# Substitutions in a minibinder against a ChiA1-BD-binding domain protein

The starting design was a 64-residue minibinder whose three helices lay against a largely helical face of the target, a ChiA1-BD-binding domain protein.

Target sequence: MTQTERARQLRPYIIKASASLTDADAVKAKELYDRWTAGMSVEVNDRLVYADRLYRVTQAHTTQEGWEPDKVPALFTVIDETHAGTQDDPIPAAKGMEYTYGLYYTDPEDGKLYRCERTGEQPGGKVTLQFLPHELVGLYFTEV

Starting binder: MSEEEENRLEFRFTRKHERAFLRRNGRSGMDPLDFINKDPRLKREYDRAQDQADREYERAKRRQ

In silico complex, binder last:
Amino acid sequence: MTQTERARQLRPYIIKASASLTDADAVKAKELYDRWTAGMSVEVNDRLVYADRLYRVTQAHTTQEGWEPDKVPALFTVIDETHAGTQDDPIPAAKGMEYTYGLYYTDPEDGKLYRCERTGEQPGGKVTLQFLPHELVGLYFTEV
Amino acid sequence: MSEEEENRLEFRFTRKHERAFLRRNGRSGMDPLDFINKDPRLKREYDRAQDQADREYERAKRRQ
Repeated sequence: MTQTERARQLRPYIIKASASLTDADAVKAKELYDRWTAGMSVEVNDRLVYADRLYRVTQAHTTQEGWEPDKVPALFTVIDETHAGTQDDPIPAAKGMEYTYGLYYTDPEDGKLYRCERTGEQPGGKVTLQFLPHELVGLYFTEV
Repeated sequence: MSEEEENRLEFRFTRKHERAFLRRNGRSGMDPLDFINKDPRLKREYDRAQDQADREYERAKRRQ
């Protein structure tokens, strides 16, 4: 069996493996995933790299200019497992992001630090929000 | 083009043609490894889809 034939036999396993990685592992191996470009036919749960961050597709669509992953939270969710979410290593917030109660986030618009929290919610609980932390102070975030 | 970018381009076309193969056979969202090795006709069709992916990848690579 030639080296090329061997690579062909492995290809479906490689595709399967990349799709099966946890978000934590996927963010460490971003080179497995395609870069976002306009004109791609994408499906739900596809992972794409844009501006050095990993995103997950939440609705099937054809990509286009003006619908970049950081601009359309209805179509993409950022995956960010590179920050601990502590006060000294906060997660860069994004619209449409899944937030974790008890973790810390930097808001990209005002540059300030926020803690995700809500009366009656336990630390470690998760919520997906279409807004940035400064827009939801007193509801889901407290300015630190 | 870096080796990392060549791999991404190769995976792009591989995934595109695998998805088209699944769609044509009414198996969208399924894992081809669950069934192609049990049906020689589907295995040959899958292999042809991968041949198409290889040709498209090589064409795209040469346009660099």

The binder's first helix ran across target Arg11, Ile14 and Ile15 and the stretch from Lys30 to Arg35, reaching as far as Glu43 and Asp46. A loop and the second helix met target Lys16, Pro12 and Tyr13, while the third helix offered aspartates to target Arg8 and Arg11. Every structure and effect described here was computed, not measured.

## Glu4→Lys

Binder Glu4, in the first helix, rested against target Glu31 despite their shared negative charge. Binding-wise, the Glu4→Lys mutant was predicted to be impaired relative to the starting design, which remained the running best. The mutant could not be placed reliably on the target, leaving unexplained why an apparently complementary charge did not help.

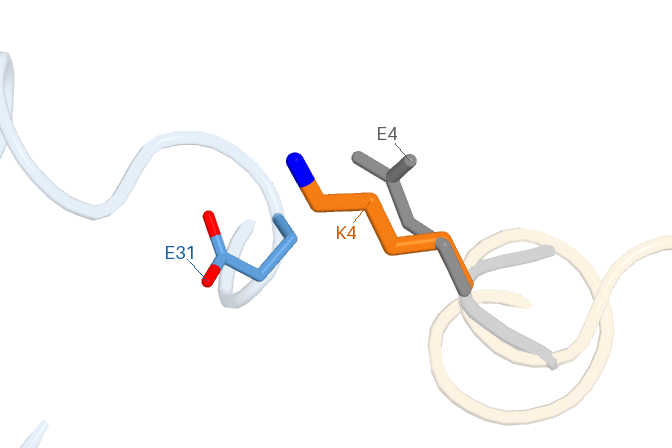
Glu4→Lys laid onto the earlier pose near target Glu31, with the old side chain gray, the new one orange and the target's residues blue. Dashes in these pictures mark polar contacts in a single prediction; the discussion ignores those that don't recur across predictions.

## Thr14→Trp

Binder Thr14, midway along the first helix, touched target Arg11 and Ile15. Predicted binding after Thr14→Trp was far better than that of the running best, and the substitution was carried forward.

Trp14 kept those partners and also reached target Ile14. Binder Arg8 gained packing with target Tyr33 and Asp34, and binder Glu18 with target Ile15, although binder Glu10 lost its salt bridge to target Arg11. The broad indole ring probably covered the nonpolar isoleucine patch more fully than threonine could.

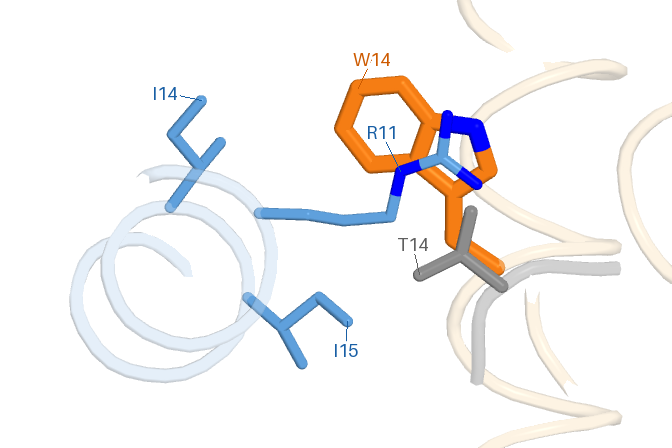
Thr14→Trp with target Arg11, Ile14 and Ile15.

## Glu10→Phe

Binder Glu10, one helical turn from Trp14, now had no steady partner on the target. Per the model, binding after Glu10→Phe moved sharply downward relative to the running best, and the substitution was dropped. No dependable bound arrangement emerged, so crowding between the neighboring aromatic rings was only a possible cause.

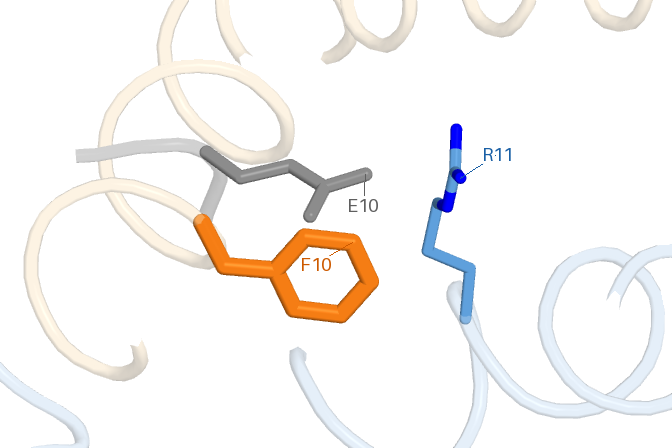
Glu10→Phe near target Arg11.

## Arg12→Ser

Binder Arg12, in the first helix, lay against target Asp34 and hydrogen-bonded to target Thr37. The short version for Arg12→Ser was likely better binding, and serine joined Trp14 in the running best. Ser12 hydrogen-bonded directly to target Asp34. A short hydroxyl side chain may have engaged that carboxylate at less cost than holding a long, flexible arginine still.

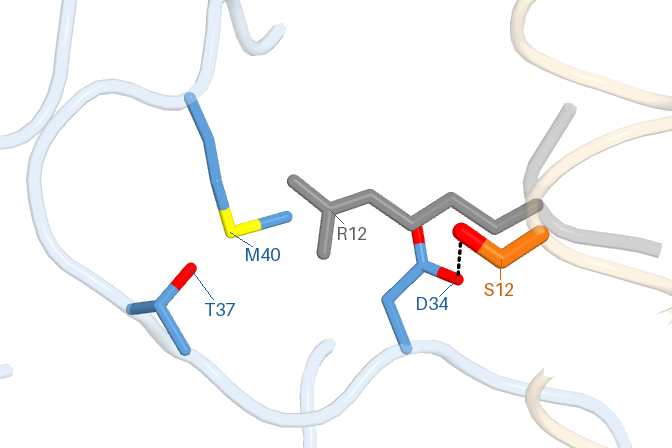
Arg12→Ser with target Asp34, Thr37 and Met40.

## Arg15→Asp + Glu18→Ser + Asp51→Asn

In the running best, binder Arg15 bonded to the backbone of target Leu32 and paired with target Asp34. Binder Glu18 touched target Ile15, and binder Asp51, in the third helix, paired with target Arg8. Set against the running best, the triple mutant was predicted to bind much more weakly and was discarded.

Its position on the target was uncertain. Removing salt-bridging charges and placing an acid near target Asp34 could both have hurt, but no single substitution could be blamed.

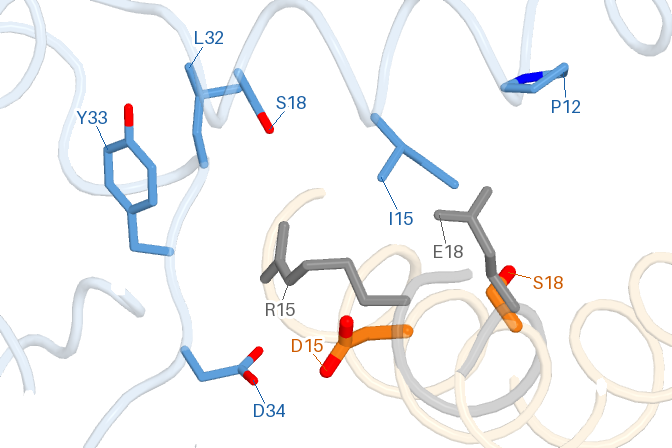
Arg15→Asp and Glu18→Ser laid onto the earlier pose near target Ile15, Leu32 and Asp34.

## Glu10→Phe in the Ser12 background

Binder Glu10 still lacked a lasting target contact when phenylalanine replaced it again. In terms of predicted binding, the mutant was severely impaired, and glutamate stayed.

This time Phe10 lay against target Ala7 and Arg11, with a backbone hydrogen bond to the latter, and binder Phe11 gained target Arg11, Ile14 and Ile15. However, binder Glu4 and Arg8 lost packing with target Glu31, Tyr33 and Asp34. Fitting the ring beside Phe11 and Trp14 may have pulled the start of the helix out of position.

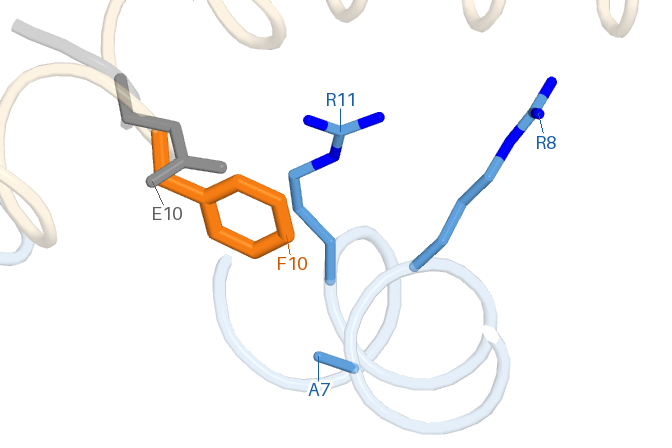
Glu10→Phe with target Ala7, Arg8 and Arg11.

## Asp31→Thr

Binder Asp31, in the loop before the second helix, lay against target Lys16 in a salt bridge. Modelled binding after Asp31→Thr was worse than that of the running best, which was retained. Threonine only grazed the lysine, and binder Arg15 replaced Trp14 against target Ile15. Loss of the charge pair was the simplest explanation.

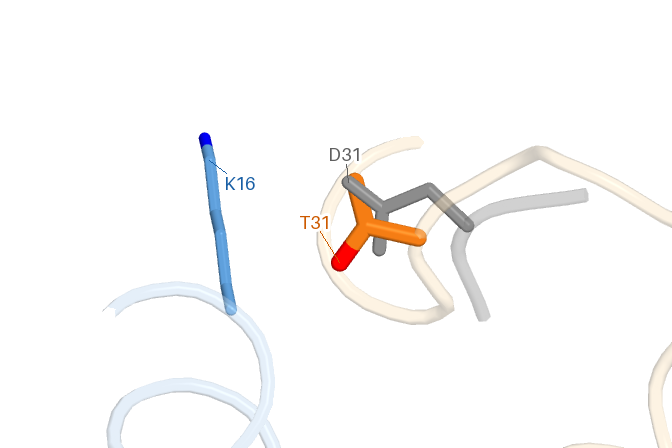
Asp31→Thr beside target Lys16.

## Trp14→Tyr

Binder Trp14 covered target Arg11, Ile14 and Ile15. According to the model, Trp14→Tyr moved binding steeply downward from the running best, so tryptophan was kept. The mutant had no trustworthy pose. Tyrosine's smaller, hydroxyl-bearing ring may have occupied this space without matching the indole's nonpolar coverage.

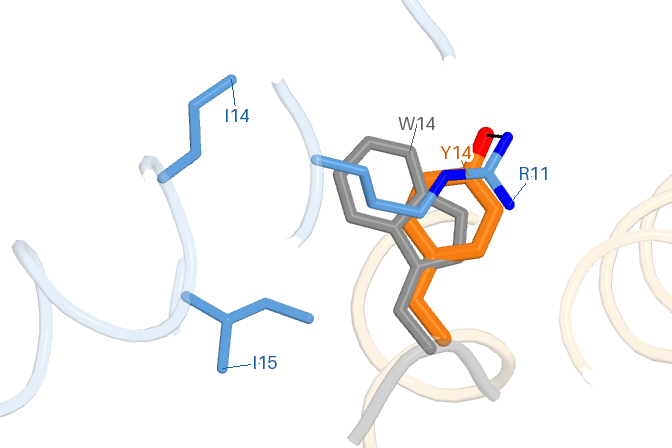
Trp14→Tyr with target Arg11, Ile14 and Ile15.

## Glu18→Val

Binder Glu18, in the first helix, leaned on target Ile15. In short, Glu18→Val likely gave much worse binding and was not kept.

Val18 made no steady contact. Binder Glu10 and Phe11 engaged target Arg11, but binder Trp14, Tyr46 and Asp47 lost contacts with target Ile14, Pro12 and Arg8, respectively. Valine, being short, branched and less suited to helices, may have altered how the whole binder sat.

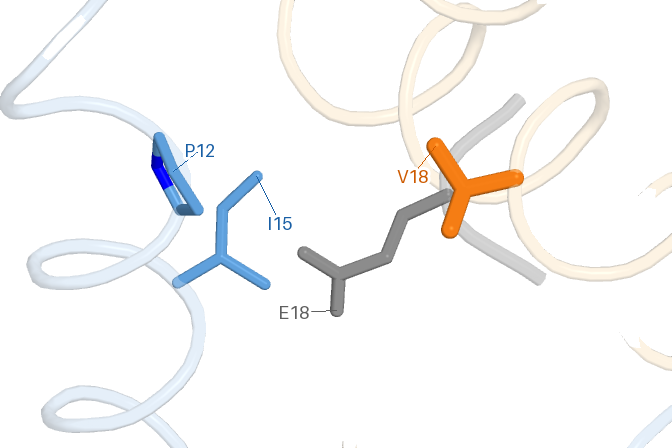
Glu18→Val near target Pro12 and Ile15.

## Asp31→Gly

Glycine removed the binder loop's side chain that paired with target Lys16. Compared with the running best, the Asp31→Gly mutant was expected to bind more weakly and was set aside. Gly31 had no stable partner, binder Asn37 gained a hydrogen bond to target Tyr13, and binder Arg19 lost its packing with target Glu43. Together with the threonine result, this suggested that the negative charge mattered.

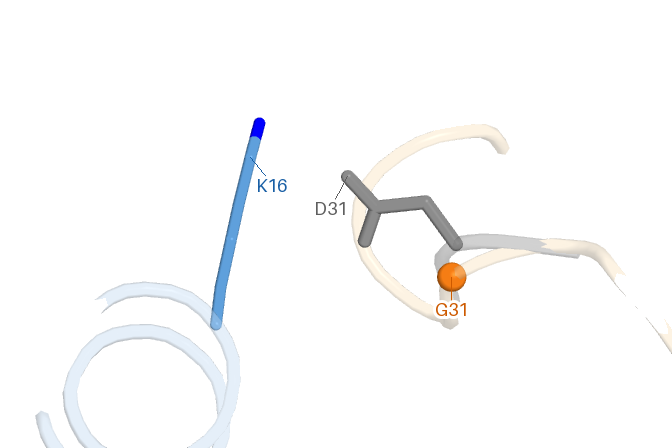
Asp31→Gly beside target Lys16.

## Gln50→Ser

Binder Gln50, in the third helix, lay against target Arg8 and Arg11, making backbone and side-chain hydrogen bonds to Arg11. Binding-wise, the Gln50→Ser mutant was computed to be impaired, and glutamine remained.

Serine preserved the packing and backbone bond but lost the side-chain bond, probably for lack of reach. Binder Arg8 and Asp47 also lost contacts, which gains by binder Arg15 and Arg19 apparently did not offset.

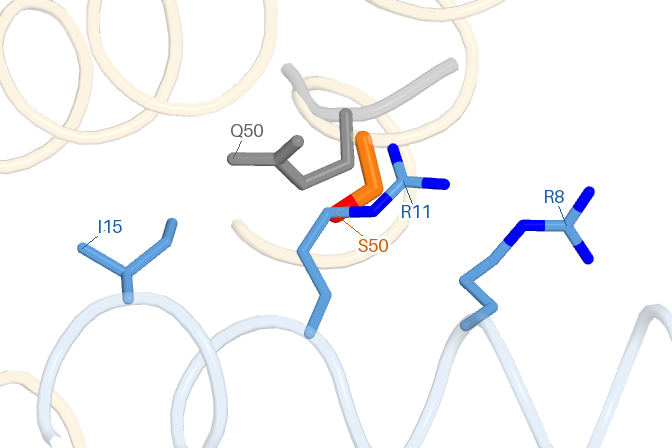
Gln50→Ser with target Arg8, Arg11 and Ile15.

## Phe11→Leu + Arg15→Tyr + Asp54→Asn

Binder Phe11 touched target Leu32, and binder Arg15 held that residue's backbone and target Asp34. In the third helix, binder Asp54 bridged target Arg8 and Arg11. Predicted binding after these substitutions was far worse than that of the running best, and the set was rejected. No reliable complex was obtained. Losing the charges at binder positions 15 and 54 was a plausible cause, though neither was isolated.

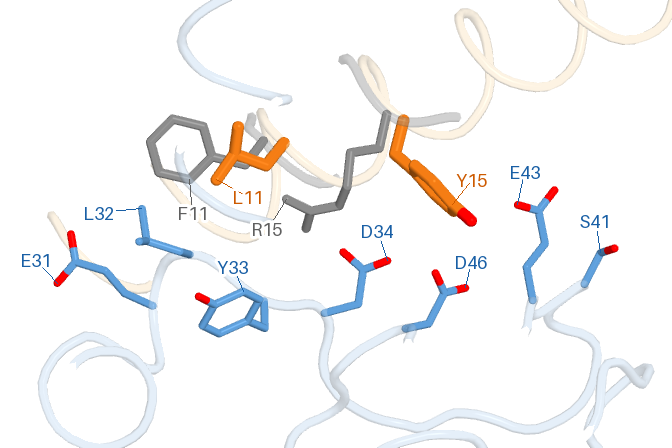
Arg15→Tyr and Phe11→Leu laid onto the earlier pose near target Glu31, Leu32, Tyr33 and Asp34.

## Glu10→Lys + Ser12→Arg + Trp14→Tyr

Binder Glu10 had no regular partner, Ser12 bonded to target Asp34, and Trp14 spanned target Arg11, Ile14 and Ile15. Per the model, the combination moved binding far downward, leaving the running best unchanged.

Lys10 found no steady contact, while Arg12 formed a salt bridge with target Asp34 and binder Arg15 lost its own. Tyr14 touched and hydrogen-bonded to target Arg11 but missed the isoleucines. This fitted the earlier preferences for serine and tryptophan, although the individual effects could not be separated.

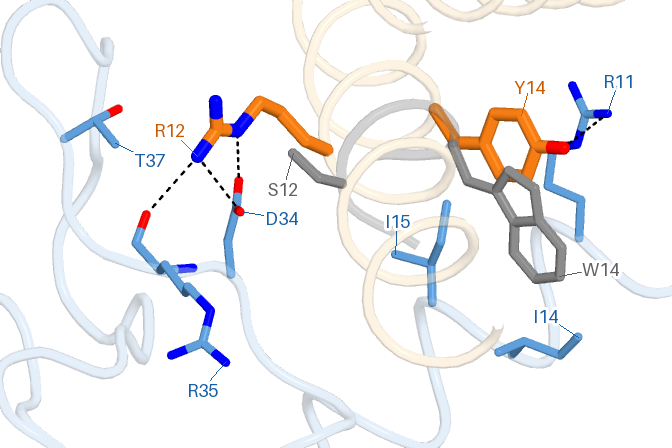
Trp14→Tyr and Ser12→Arg with target Arg11, Ile14, Ile15 and Asp34.

## Glu18→Arg

Arginine reversed the charge of binder Glu18, which rested on target Ile15. The short version for Glu18→Arg was likely far worse binding, so it was dropped.

Arg18 still touched Ile15. As with valine, binder Glu10 and Phe11 engaged target Arg11, but here binder Glu4 and Asn7 lost target Glu31, and binder Glu5 lost target Arg35. Both results suggested that glutamate helped seat the helix in a way its direct contact did not explain.

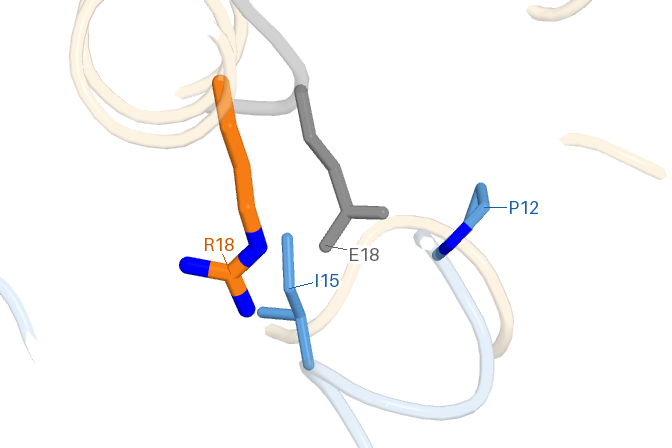
Glu18→Arg near target Pro12 and Ile15.

## Arg19→Lys

Binder Arg19, late in the first helix, touched target Glu43 and formed a salt bridge with target Asp46. The Arg19→Lys mutant and the running best were predicted to bind about equally, and arginine stayed. Lys19 instead hydrogen-bonded to the backbone of target Ser41, perhaps an even trade of polar contacts.

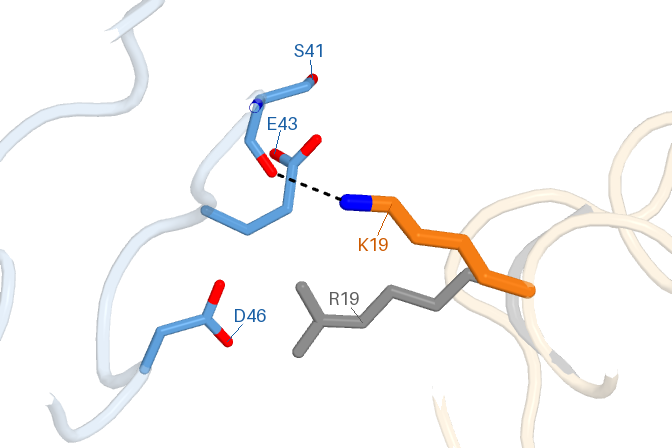
Arg19→Lys with target Ser41, Glu43 and Asp46.

## Arg8→Lys

Binder Arg8, in the first helix, hydrogen-bonded to the backbones of target Lys30 and Tyr33 while nestling among target Glu31, Tyr33, Asp34 and Arg35. In modelled binding, the Arg8→Lys mutant was greatly impaired, and it was discarded.

Lys8 retained only its packing with target Glu31. Binder Glu4, Glu5 and Asn7 lost contacts, while binder Phe11 gained target Ile14, Ile15 and Ser18. Because the charge was conserved, arginine's flat, hydrogen-bonding guanidinium group was probably what anchored this end of the helix.

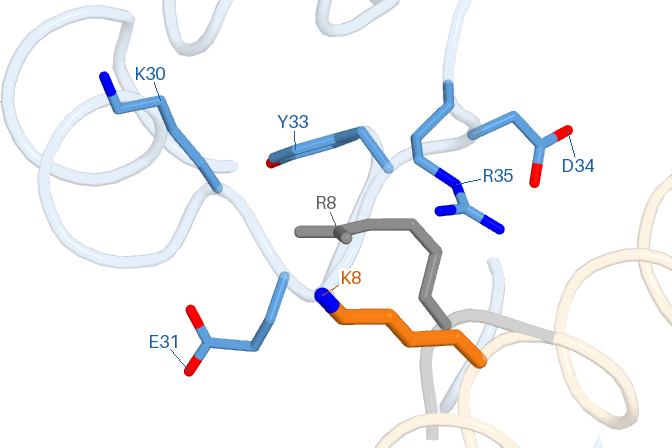
Binder Arg8→Lys with target Lys30, Glu31, Tyr33, Asp34 and Arg35.

## Glu4→Arg + Asn37→Met + Asp47→Asn

Binder Glu4 lay against target Glu31, Asn37 in the second helix brushed target Tyr13, and Asp47 in the third made a backbone hydrogen bond to target Arg8. Computed binding after these substitutions was worse than that of the running best, and none was retained.

Arg4 formed a salt bridge with target Glu31, Met37 had no steady partner, and Asn47 kept the backbone bond. Binder Asn7 lost its bond to target Glu31, and binder Arg8 its packing with target Asp34. The cause could not be assigned, but a positive residue at binder position 4 again accompanied a decline.

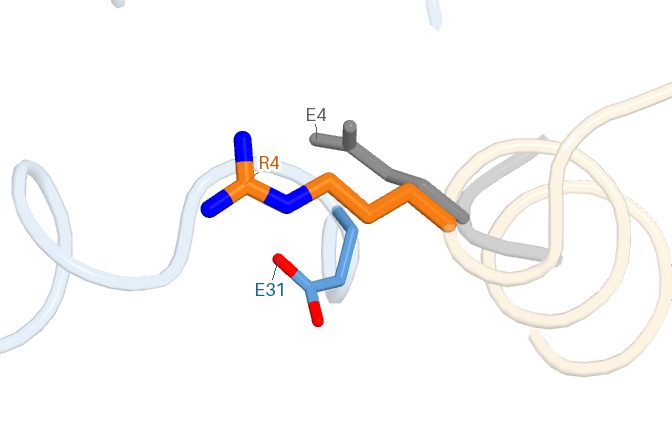
Glu4→Arg beside target Glu31.

## Glu10→Phe + Phe11→Leu + Trp14→Gly

Binder Glu10 lacked a steady contact, Phe11 touched target Leu32, and Trp14 covered target Arg11, Ile14 and Ile15. Per the model, binding after this combination moved upward relative to the running best, and all three substitutions were carried forward.

Phe10 settled against target Ala7 and Arg11, with a backbone hydrogen bond to Arg11, and Leu11 reached target Ile14 as well as Leu32. Gly14 only skimmed the target. Binder Glu18, Tyr46 and Gln50 lost some packing, but Glu4 and Arg8 kept theirs.

Phe10 had been strongly unfavorable alone, so shrinking its neighbors may have made room for its ring without displacing the helix. The separate roles of leucine and glycine remained unresolved.

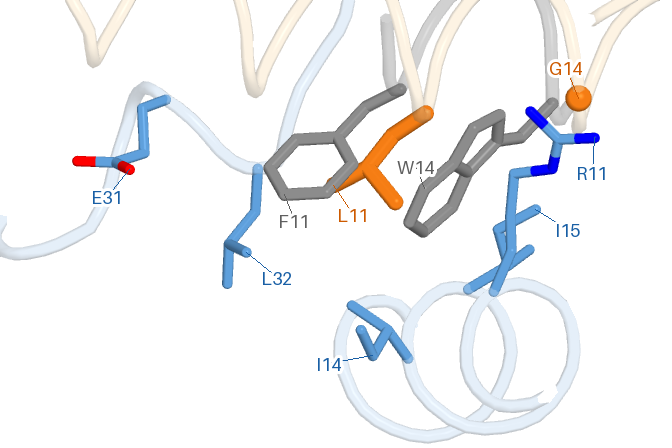
Phe11→Leu and Trp14→Gly with target Arg11, Ile14, Ile15 and Leu32.

## Leu33→Tyr

Binder Leu33, in the second helix, sat against target Pro12 and Tyr13. Versus the new running best, the Leu33→Tyr mutant was predicted to bind more weakly, and leucine stayed. Tyrosine kept the same partners, but binder Asp31 lost its packing with target Lys16. The larger ring may have nudged the adjoining loop.

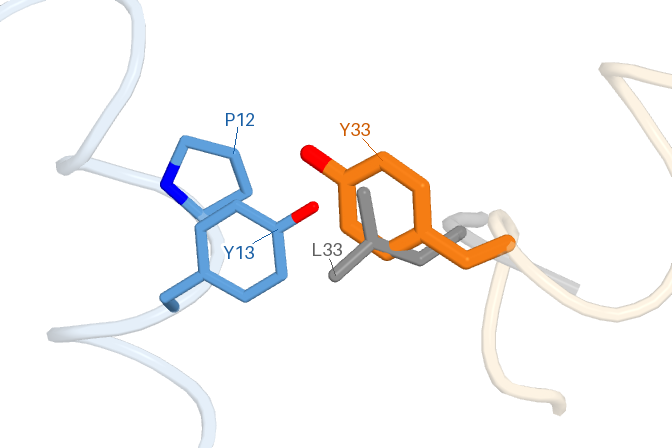
Binder Leu33→Tyr with target Pro12 and Tyr13.

## What the target wants from a binder

The best design overall carried Glu10→Phe + Phe11→Leu + Arg12→Ser + Thr14→Gly relative to the start. It had a confidently modelled interface and far better predicted binding than the starting design.

Final binder: MSEEEENRLFLSFGRKHERAFLRRNGRSGMDPLDFINKDPRLKREYDRAQDQADREYERAKRRQ

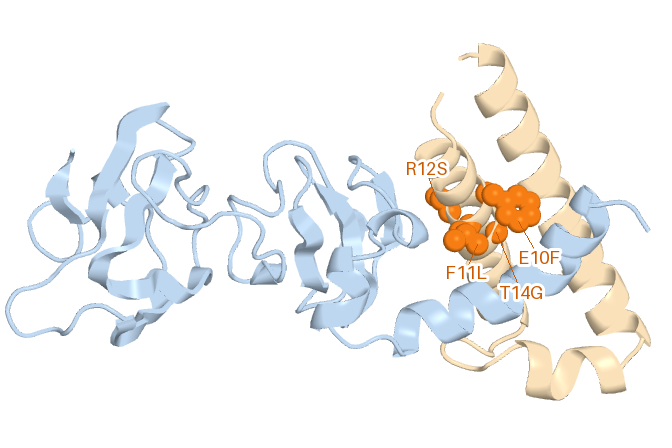
The final complex, with the target pale blue, the binder pale orange and the side chains that differ from the start as orange spheres.

Along target Lys30 to Arg35, the predictions favored a polar anchor: arginine at binder position 8 for the target backbone, and serine at 12 for target Asp34. Over target Ala7, Arg11, Ile14 and Leu32, they favored nonpolar side chains chosen as a group. Binder Trp14 served well with Glu10 and Phe11, but Phe10 with Leu11 and Gly14 served better.

Elsewhere, they favored binder Asp31 opposite target Lys16, Leu33 against target Pro12 and Tyr13, and Gln50 reaching target Arg11. Binder position 19 accepted arginine or lysine. Binder Arg15, Asp51 and Asp54 supplied complementary charges, though these were changed only in combinations.

The predictions disfavored lysine at binder position 8, tyrosine at 14 or 33, valine or arginine at 18, a positive charge at 4, and Phe10 alongside Phe11 and Trp14. Above all, they disfavored new contacts gained at the expense of the anchor around binder Arg8.